The target is a cytochrome c-552/4 domain-containing protein from a Marinimicrobia bacterium.

Target sequence: MIKYITGILLLGSIVCAQQFEYVGTNKCKACHSNSKKGAQYKVWKETKHAKVYDLLLTDKAKQIAKAKGLTNTPDKAPECLECHTVGFGAGGYEIKNDEFWNPAKDDRKGKKAVKRMENLKNVGCEDCHGPGSKYKKKKTMEAIFKGEVNGSDFGLLKVTEETCIKCHNERSPSYKPFDFAARLKEIAHPFPDDMK

Starting nanobody, numbered sequentially along the chain: QVQLVESGGGLVQAEGSLRLSCLVSGDIGYPYYLGWYRQAPGKQREFVARISFDGTTKYADSVRGRFTISKDNSKKTLYLQMGSLQPEDTAVYYCRLQGVDSYWGQGTQVTVSS

A model of the two together, with the target as the first chain:
Amino acid sequence: MIKYITGILLLGSIVCAQQFEYVGTNKCKACHSNSKKGAQYKVWKETKHAKVYDLLLTDKAKQIAKAKGLTNTPDKAPECLECHTVGFGAGGYEIKNDEFWNPAKDDRKGKKAVKRMENLKNVGCEDCHGPGSKYKKKKTMEAIFKGEVNGSDFGLLKVTEETCIKCHNERSPSYKPFDFAARLKEIAHPFPDDMK
Amino acid sequence: QVQLVESGGGLVQAEGSLRLSCLVSGDIGYPYYLGWYRQAPGKQREFVARISFDGTTKYADSVRGRFTISKDNSKKTLYLQMGSLQPEDTAVYYCRLQGVDSYWGQGTQVTVSS
Repeated sequence: MIKYITGILLLGSIVCAQQFEYVGTNKCKACHSNSKKGAQYKVWKETKHAKVYDLLLTDKAKQIAKAKGLTNTPDKAPECLECHTVGFGAGGYEIKNDEFWNPAKDDRKGKKAVKRMENLKNVGCEDCHGPGSKYKKKKTMEAIFKGEVNGSDFGLLKVTEETCIKCHNERSPSYKPFDFAARLKEIAHPFPDDMK
Repeated sequence: QVQLVESGGGLVQAEGSLRLSCLVSGDIGYPYYLGWYRQAPGKQREFVARISFDGTTKYADSVRGRFTISKDNSKKTLYLQMGSLQPEDTAVYYCRLQGVDSYWGQGTQVTVSS
């Protein structure tokens, strides 16, 4: 009879999902600063995306938050942080207390945690490309580029209009109708054809 | 989800022309290359031409000047215009998407008779 075969398959089907973690934009700098390969980090650094966290510290942002009835300052408001930081609510940027931001002088782990959190401010690489813990390795990136492995298995995301309109929508105080093709041309960084 | 479907293959006489099409379905996102590869009987699959999402092209030396790759984003279609065809161009031609993930079409046969 068939009933003893089905039970074994159910016990074997529980697999922990592979977890992809946000590492911080600084982890992309070493390999993506090469001018021969397009200097993607430098190009990004000069865009408005690299500068949007500090907007939350301005008097204008505070006035916007007050007008929206928010109970926190903009830099501590989830509604603002979801688009002014990397991966908010998904294991990226987190609201932290003063003790986190001020580790003891000899607390190496605490200093490393602060550096990671600082590098999750702004719209960084991982906001568009996905959490980088698995794909940031040079050999992995090269294998993805050659088509030898699938980038999605390592947390790499394709960039689509949906990527952009998560934030470029009517909830933005400065929202204007979004032309994806035109805006992609404005922020795209070089895609070097000479990489094999 | 993502699917690549080639068409336009067939039998053609030497010095003739043929245009291959590849219909791309699904949201392929950015960045990417779309390209053509070919495989003759008993040979390894080889690169023919590719076009990046920004329009930059690359050709194998054996086809440069004879083949032209292009894409029509509104029709989601990749093209290969093949001119001055020779018997050595006889192969199965494959469409490829190379992006975050890689995909292949099933191929279309091109046969060039002498």

All structures and binding effects here are computed predictions that would need confirming by experiment.

## Candidate 1: positions 30 and 33

The nanobody receives two CDR1 replacements, Y to W at position 30 and Y to T at position 33. It is predicted to associate about as readily as the starting design, which is kept. W30 preserves the backbone hydrogen bond to target V159 and contact with L184, but loses packing against V159 and F180. The small T33 gives up the tyrosine's contacts with target F145, F191 and D193. A new salt bridge from binder D54 to target K196 may compensate.

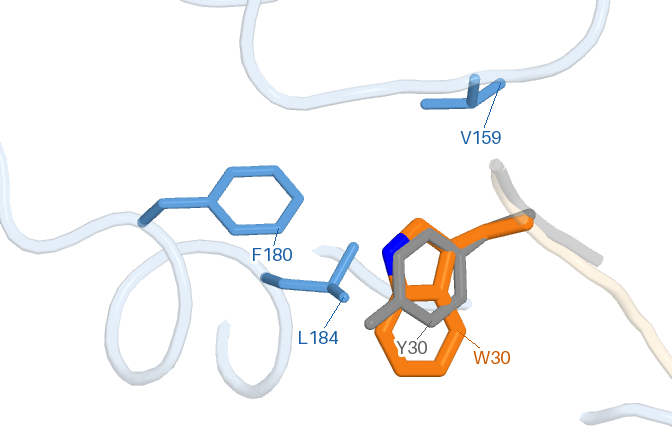
Y to W at position 30 near target V159, F180 and L184, with the old side chain gray, the new one orange and target residues blue. The close-ups each come from a single predicted structure, whose polar contacts are dashed; only those that persist from model to model count as bonds in the text.

## Candidate 2: positions 100 and 101

With V to F at position 100 and D to E at position 101, both in CDR3, the predicted interaction is strongly disfavoured, and neither is kept. V100 lies against target G151, S152, L156 and K158, forming a backbone hydrogen bond with G151. F100 reaches target L157 but loses that bond, while the longer E101 loses its hydrogen bonds to target S152. The whole pose shifts, suggesting little room for larger side chains here.

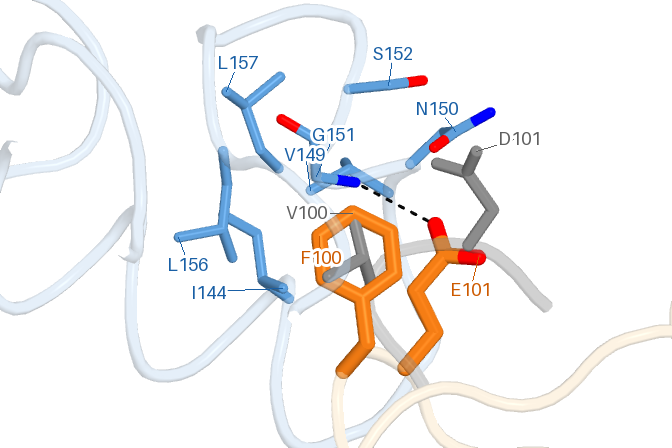
V to F at position 100 and D to E at position 101, near target N150, G151, S152, L156 and L157.

## Candidate 3: positions 31 and 102

P to F at position 31 in CDR1 and S to G at position 102 in CDR3 push predicted binding downward and are discarded. F31 adds target V159 and L184 to the proline's contact with F191, and G102 retains the backbone bond to target N150. Only binder D27's contact with target T160 disappears, so the contacts explain little. Removing proline and adding glycine may loosen both loops.

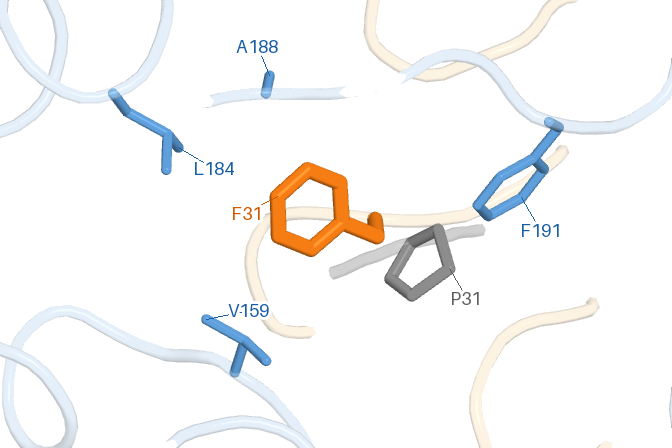
P to F at position 31, near target V159, L184, A188 and F191.

## Candidate 4: positions 101 and 102

The variant with D to S at position 101 and S to G at position 102 is expected to associate less readily and is set aside. S101 still touches target N150 but lacks the aspartate's hydrogen bonds to G151 and S152, probably because it is too short. G102 now only grazes target N150.

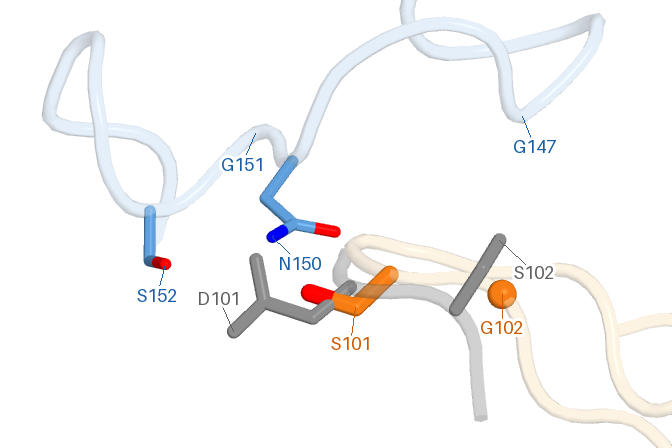
D to S at position 101 and S to G at position 102, near target G147, N150, G151 and S152.

## Candidate 5: positions 29 and 96

Under G to Q at position 29 in CDR1 and R to Q at position 96 in CDR3, the modelled interaction is heavily disfavoured, so both are dropped. Q29 rests on target K158 and T160, which glycine only brushes, and binder D27 loses its contacts with those same residues. Q96 loses the arginine's hydrogen bond to the backbone of target K146. New bonds from CDR3 to target K158 apparently do not make up for this.

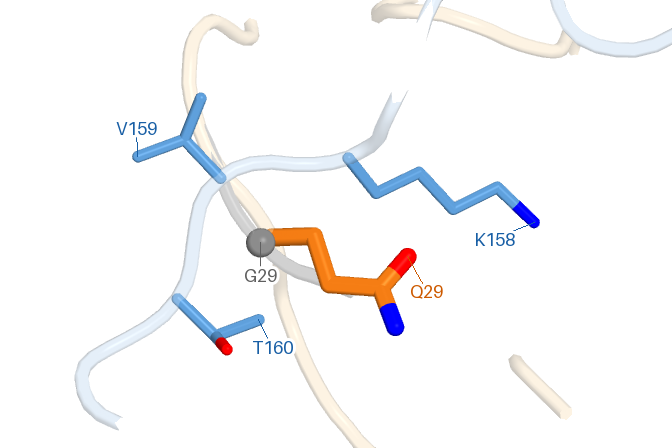
G to Q at position 29, near target K158, V159 and T160.

## Candidate 6: positions 27 and 57

D to R at position 27 in CDR1 and T to V at position 57 in CDR2 leave predicted binding about level, and the starting design stays. R27 keeps the backbone bond to target K158 and trades contact with T160 for a salt bridge to E162. V57 only skims target D193, and binder S102 loses its bond to target N150. These gains and losses may cancel.

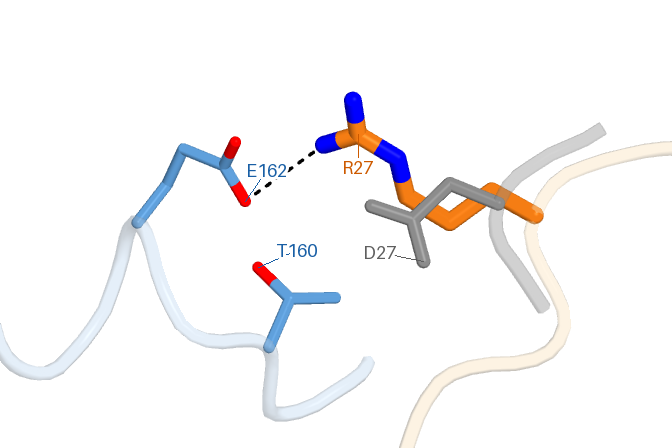
D to R at position 27, near target T160 and E162.

## Candidate 7: positions 29 and 102

The variant carrying G to E at position 29 and S to V at position 102 is predicted to associate less readily and is not retained. V102 keeps the backbone bond to target N150 and adds contact with G147. E29 lies against target K158 without forming a salt bridge, and binder D27 again loses its hold on target K158 and T160. A side chain at 29 seems to displace this neighbour.

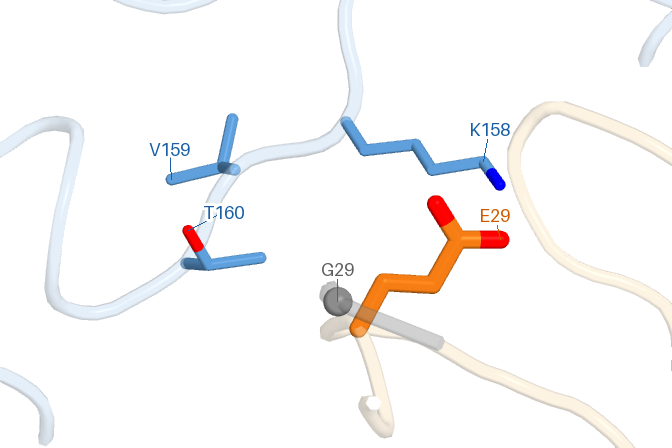
G to E at position 29, near target K158, V159 and T160.

## Candidate 8: positions 53 and 100

With F to D at position 53 in CDR2 and V to M at position 100, the computed interaction is disfavoured, and the pair is dropped. D53 loses the ring's packing against target F191, a nonpolar surface poorly suited to a carboxylate. M100 preserves the backbone bond to target G151, but its packing moves from G151 and S152 toward L157. Either replacement could be responsible.

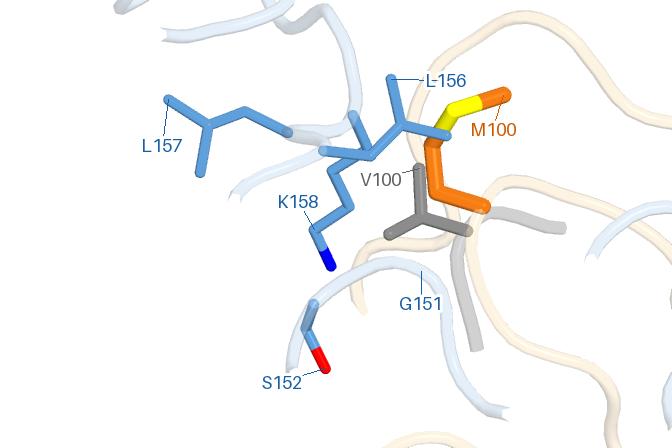
V to M at position 100, near target G151, S152, L156, L157 and K158.

## Candidate 9: positions 56 and 100

T to I at position 56 in CDR2 and V to T at position 100 move predicted binding little either way, and neither is adopted. Position 56 loses only a glancing contact with target D193. T100, shaped much like valine, keeps the backbone bond to target G151 and most of the packing, and adds a hydrogen bond to the K158 backbone. Compact shape may matter more here than a wholly nonpolar side chain.

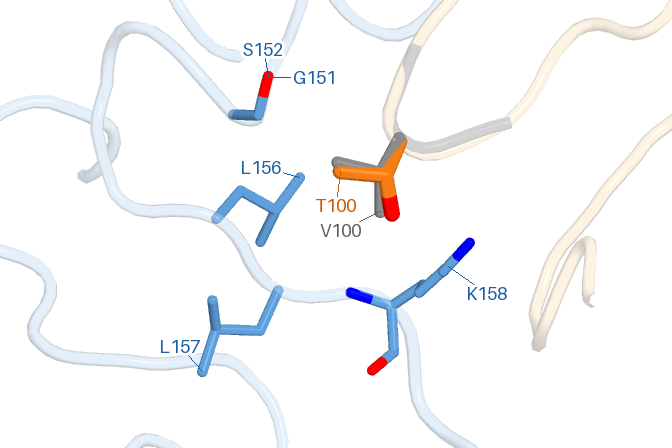
V to T at position 100, near target G151, S152, L156, L157 and K158.

## Candidate 10: positions 29 and 100

The variant with G to L at position 29 and V to F at position 100 is expected to associate far less readily and is discarded. No reliable bound arrangement emerges, so its contacts cannot be interpreted. Both replacements add bulk beside target K158, which makes crowding plausible.

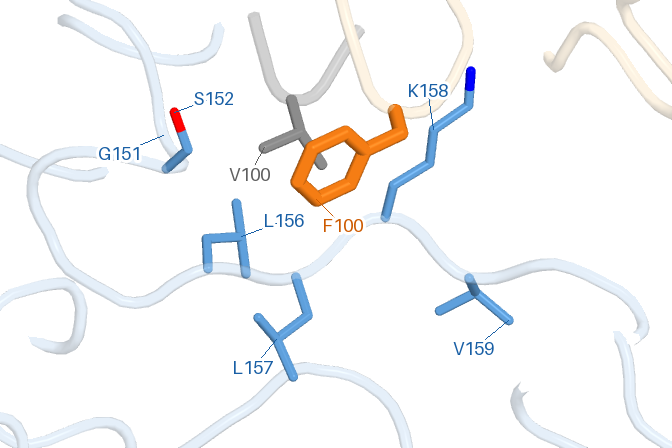
V to F at position 100, near target G151, S152 and L156 to V159.

## Candidate 11: positions 50 and 101

Under R to L at position 50 in CDR2 and D to Q at position 101, the predicted interaction is disfavoured, so neither is kept. Uncharged L50 cannot reproduce the arginine's salt bridge and hydrogen bond with target D193. Q101 bonds to target N150 instead of G151 and S152, again suggesting that side-chain length matters at this position.

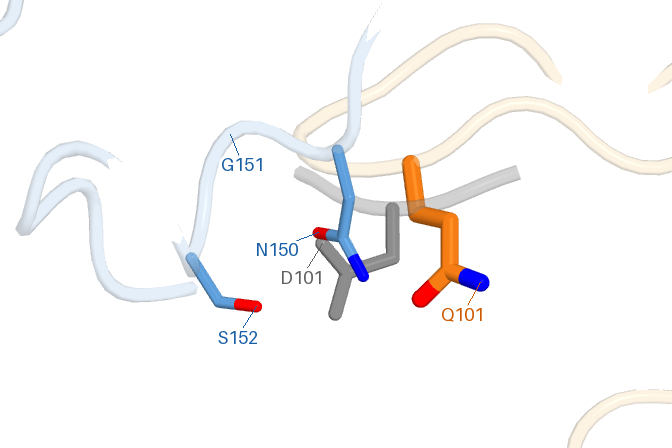
D to Q at position 101, near target N150, G151 and S152.

## Candidate 12: positions 33 and 101

Y to F at position 33 and D to N at position 101 push predicted binding upward, and this becomes the best design so far. F33 gives up the hydrogen bond to target D193 but still packs against F145, F191 and D193. N101 keeps all the aspartate's contacts with target N150, G151 and S152, although binder S102 loses its bond to N150. The contacts do not explain the gain. Shedding a hydroxyl and a charge may make these side chains easier to bury.

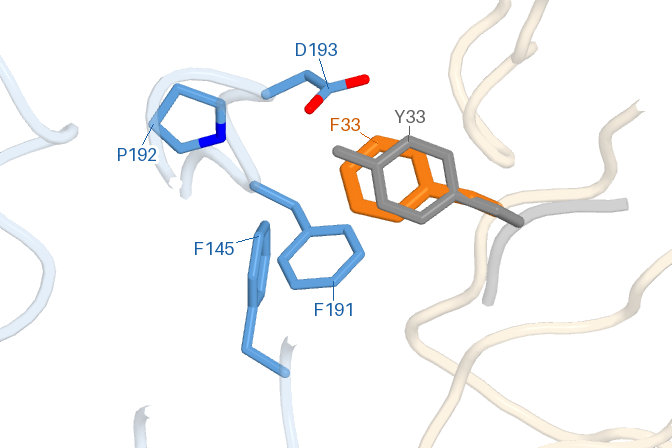
Y to F at position 33, near target F145, F191, P192 and D193.

## Candidate 13: positions 31 and 32

Adding P to R at position 31 and Y to W at position 32 gives a variant predicted to associate far less readily than the best design so far, and both are dropped. R31 still touches target F191 and bonds to the H189 backbone, while W32, like tyrosine, scarcely reaches F191. However, binder F33 loses contact with target D193, and binder R50 loses its salt bridge there. Losing proline or adding bulk may reshape CDR1.

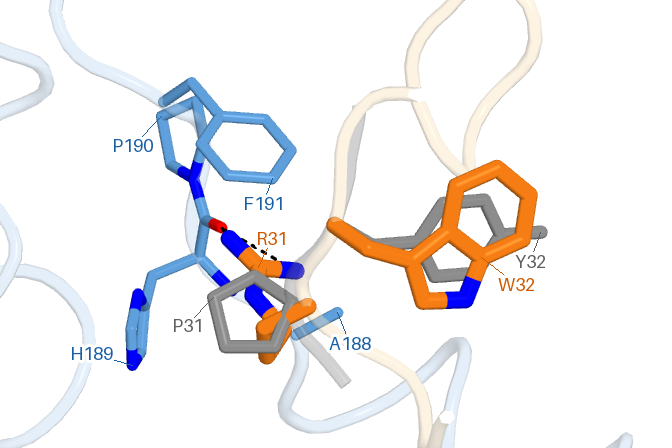
P to R at position 31 and Y to W at position 32, near target A188, H189, P190 and F191.

## Candidate 14: positions 33 and 102

With F to W at position 33 and S to G at position 102, the modelled interaction is disfavoured, and the pair is set aside. W33 packs against target F145 and F191 but no longer D193, and G102 loses the serine's contact with target G147. Binder R50 loses its salt bridge, while binder R96 and Q98 lose their bonds to target K146 and F145. The larger ring may disturb its neighbours, though the glycine could also contribute.

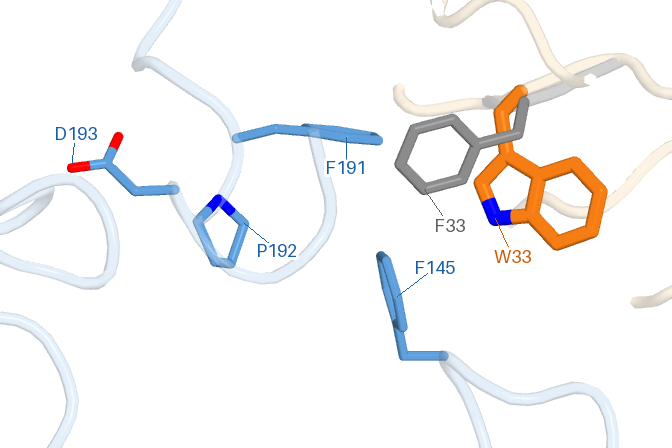
F to W at position 33, near target F145, F191, P192 and D193.

## Candidate 15: positions 50 and 102

R to K at position 50 and S to H at position 102 raise predicted binding, and both join F33 and N101 in the best design so far. K50 maintains the salt bridge to target D193 and now packs against it, while binder K58 forms a second bridge to it. Where serine only touches target G147, H102 packs against K146 and G147 and hydrogen bonds to the backbones of I144, F145 and G147. Its polar ring seems well suited to the backbone groups at this helix end.

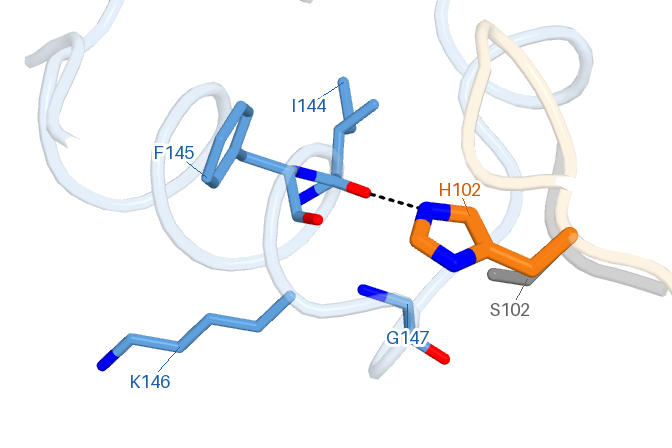
S to H at position 102, near target I144, F145, K146 and G147.

## Candidate 16: positions 101 and 102

The variant with N to D at position 101 and H to S at position 102 is expected to associate less readily, so N101 and H102 stay. D101 makes the same contacts as asparagine. S102 regains the bond to target N150 but loses the histidine's hydrogen bonds, and binder K50 loses its hold on target D193. This supports the N101 and H102 pairing without separating their contributions.

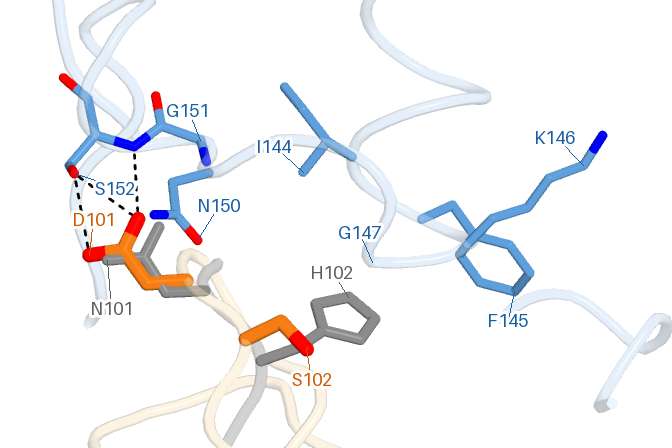
N to D at position 101 and H to S at position 102, near target I144 to G147 and N150 to S152.

## The resulting design

Candidate 15 is the best overall, with a confidently modelled interface and stronger predicted binding than the start. It carries Y to F at position 33, R to K at position 50, D to N at position 101 and S to H at position 102.

Final sequence: QVQLVESGGGLVQAEGSLRLSCLVSGDIGYPYFLGWYRQAPGKQREFVAKISFDGTTKYADSVRGRFTISKDNSKKTLYLQMGSLQPEDTAVYYCRLQGVNHYWGQGTQVTVSS

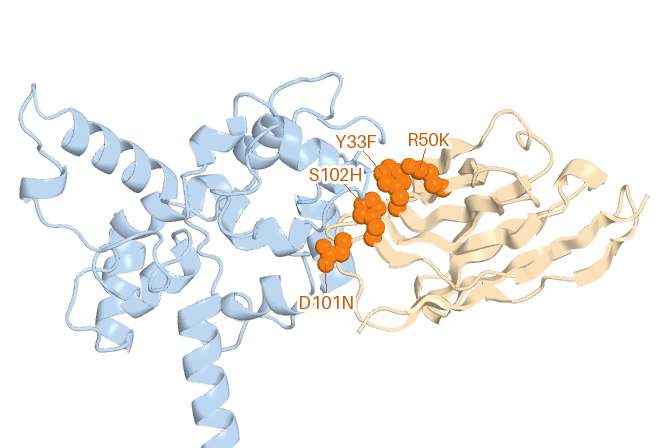
The final complex, with the target pale blue, the binder pale orange and side chains that differ from the start as orange spheres.

Because replacements come in pairs, preferences at single positions are inferences. In CDR3, the predictions favour a compact V or T at 100 against target G151, L156 and K158, an N at 101 bonding to target G151 and S152, and H at 102 beside target I144 to G147. Binder R96 and Q98 add bonds to that same stretch of backbone.

Around target F145 and F191, the favoured design presents nonpolar rings from P31, F33 and F53, although T at 33 is tolerated alongside W at 30. Binder Y30 covers target V159, F180 and L184, while positive charges at 50 and 58 pair with target D193.

The predictions argue against adding a side chain at 29, replacing P31, enlarging position 100, changing the side-chain length at 101 or putting glycine at 102. They also caution against removing the charge at 50 or 96, or the ring at 53. Extra contacts appear useful only when the surrounding loops keep their fit.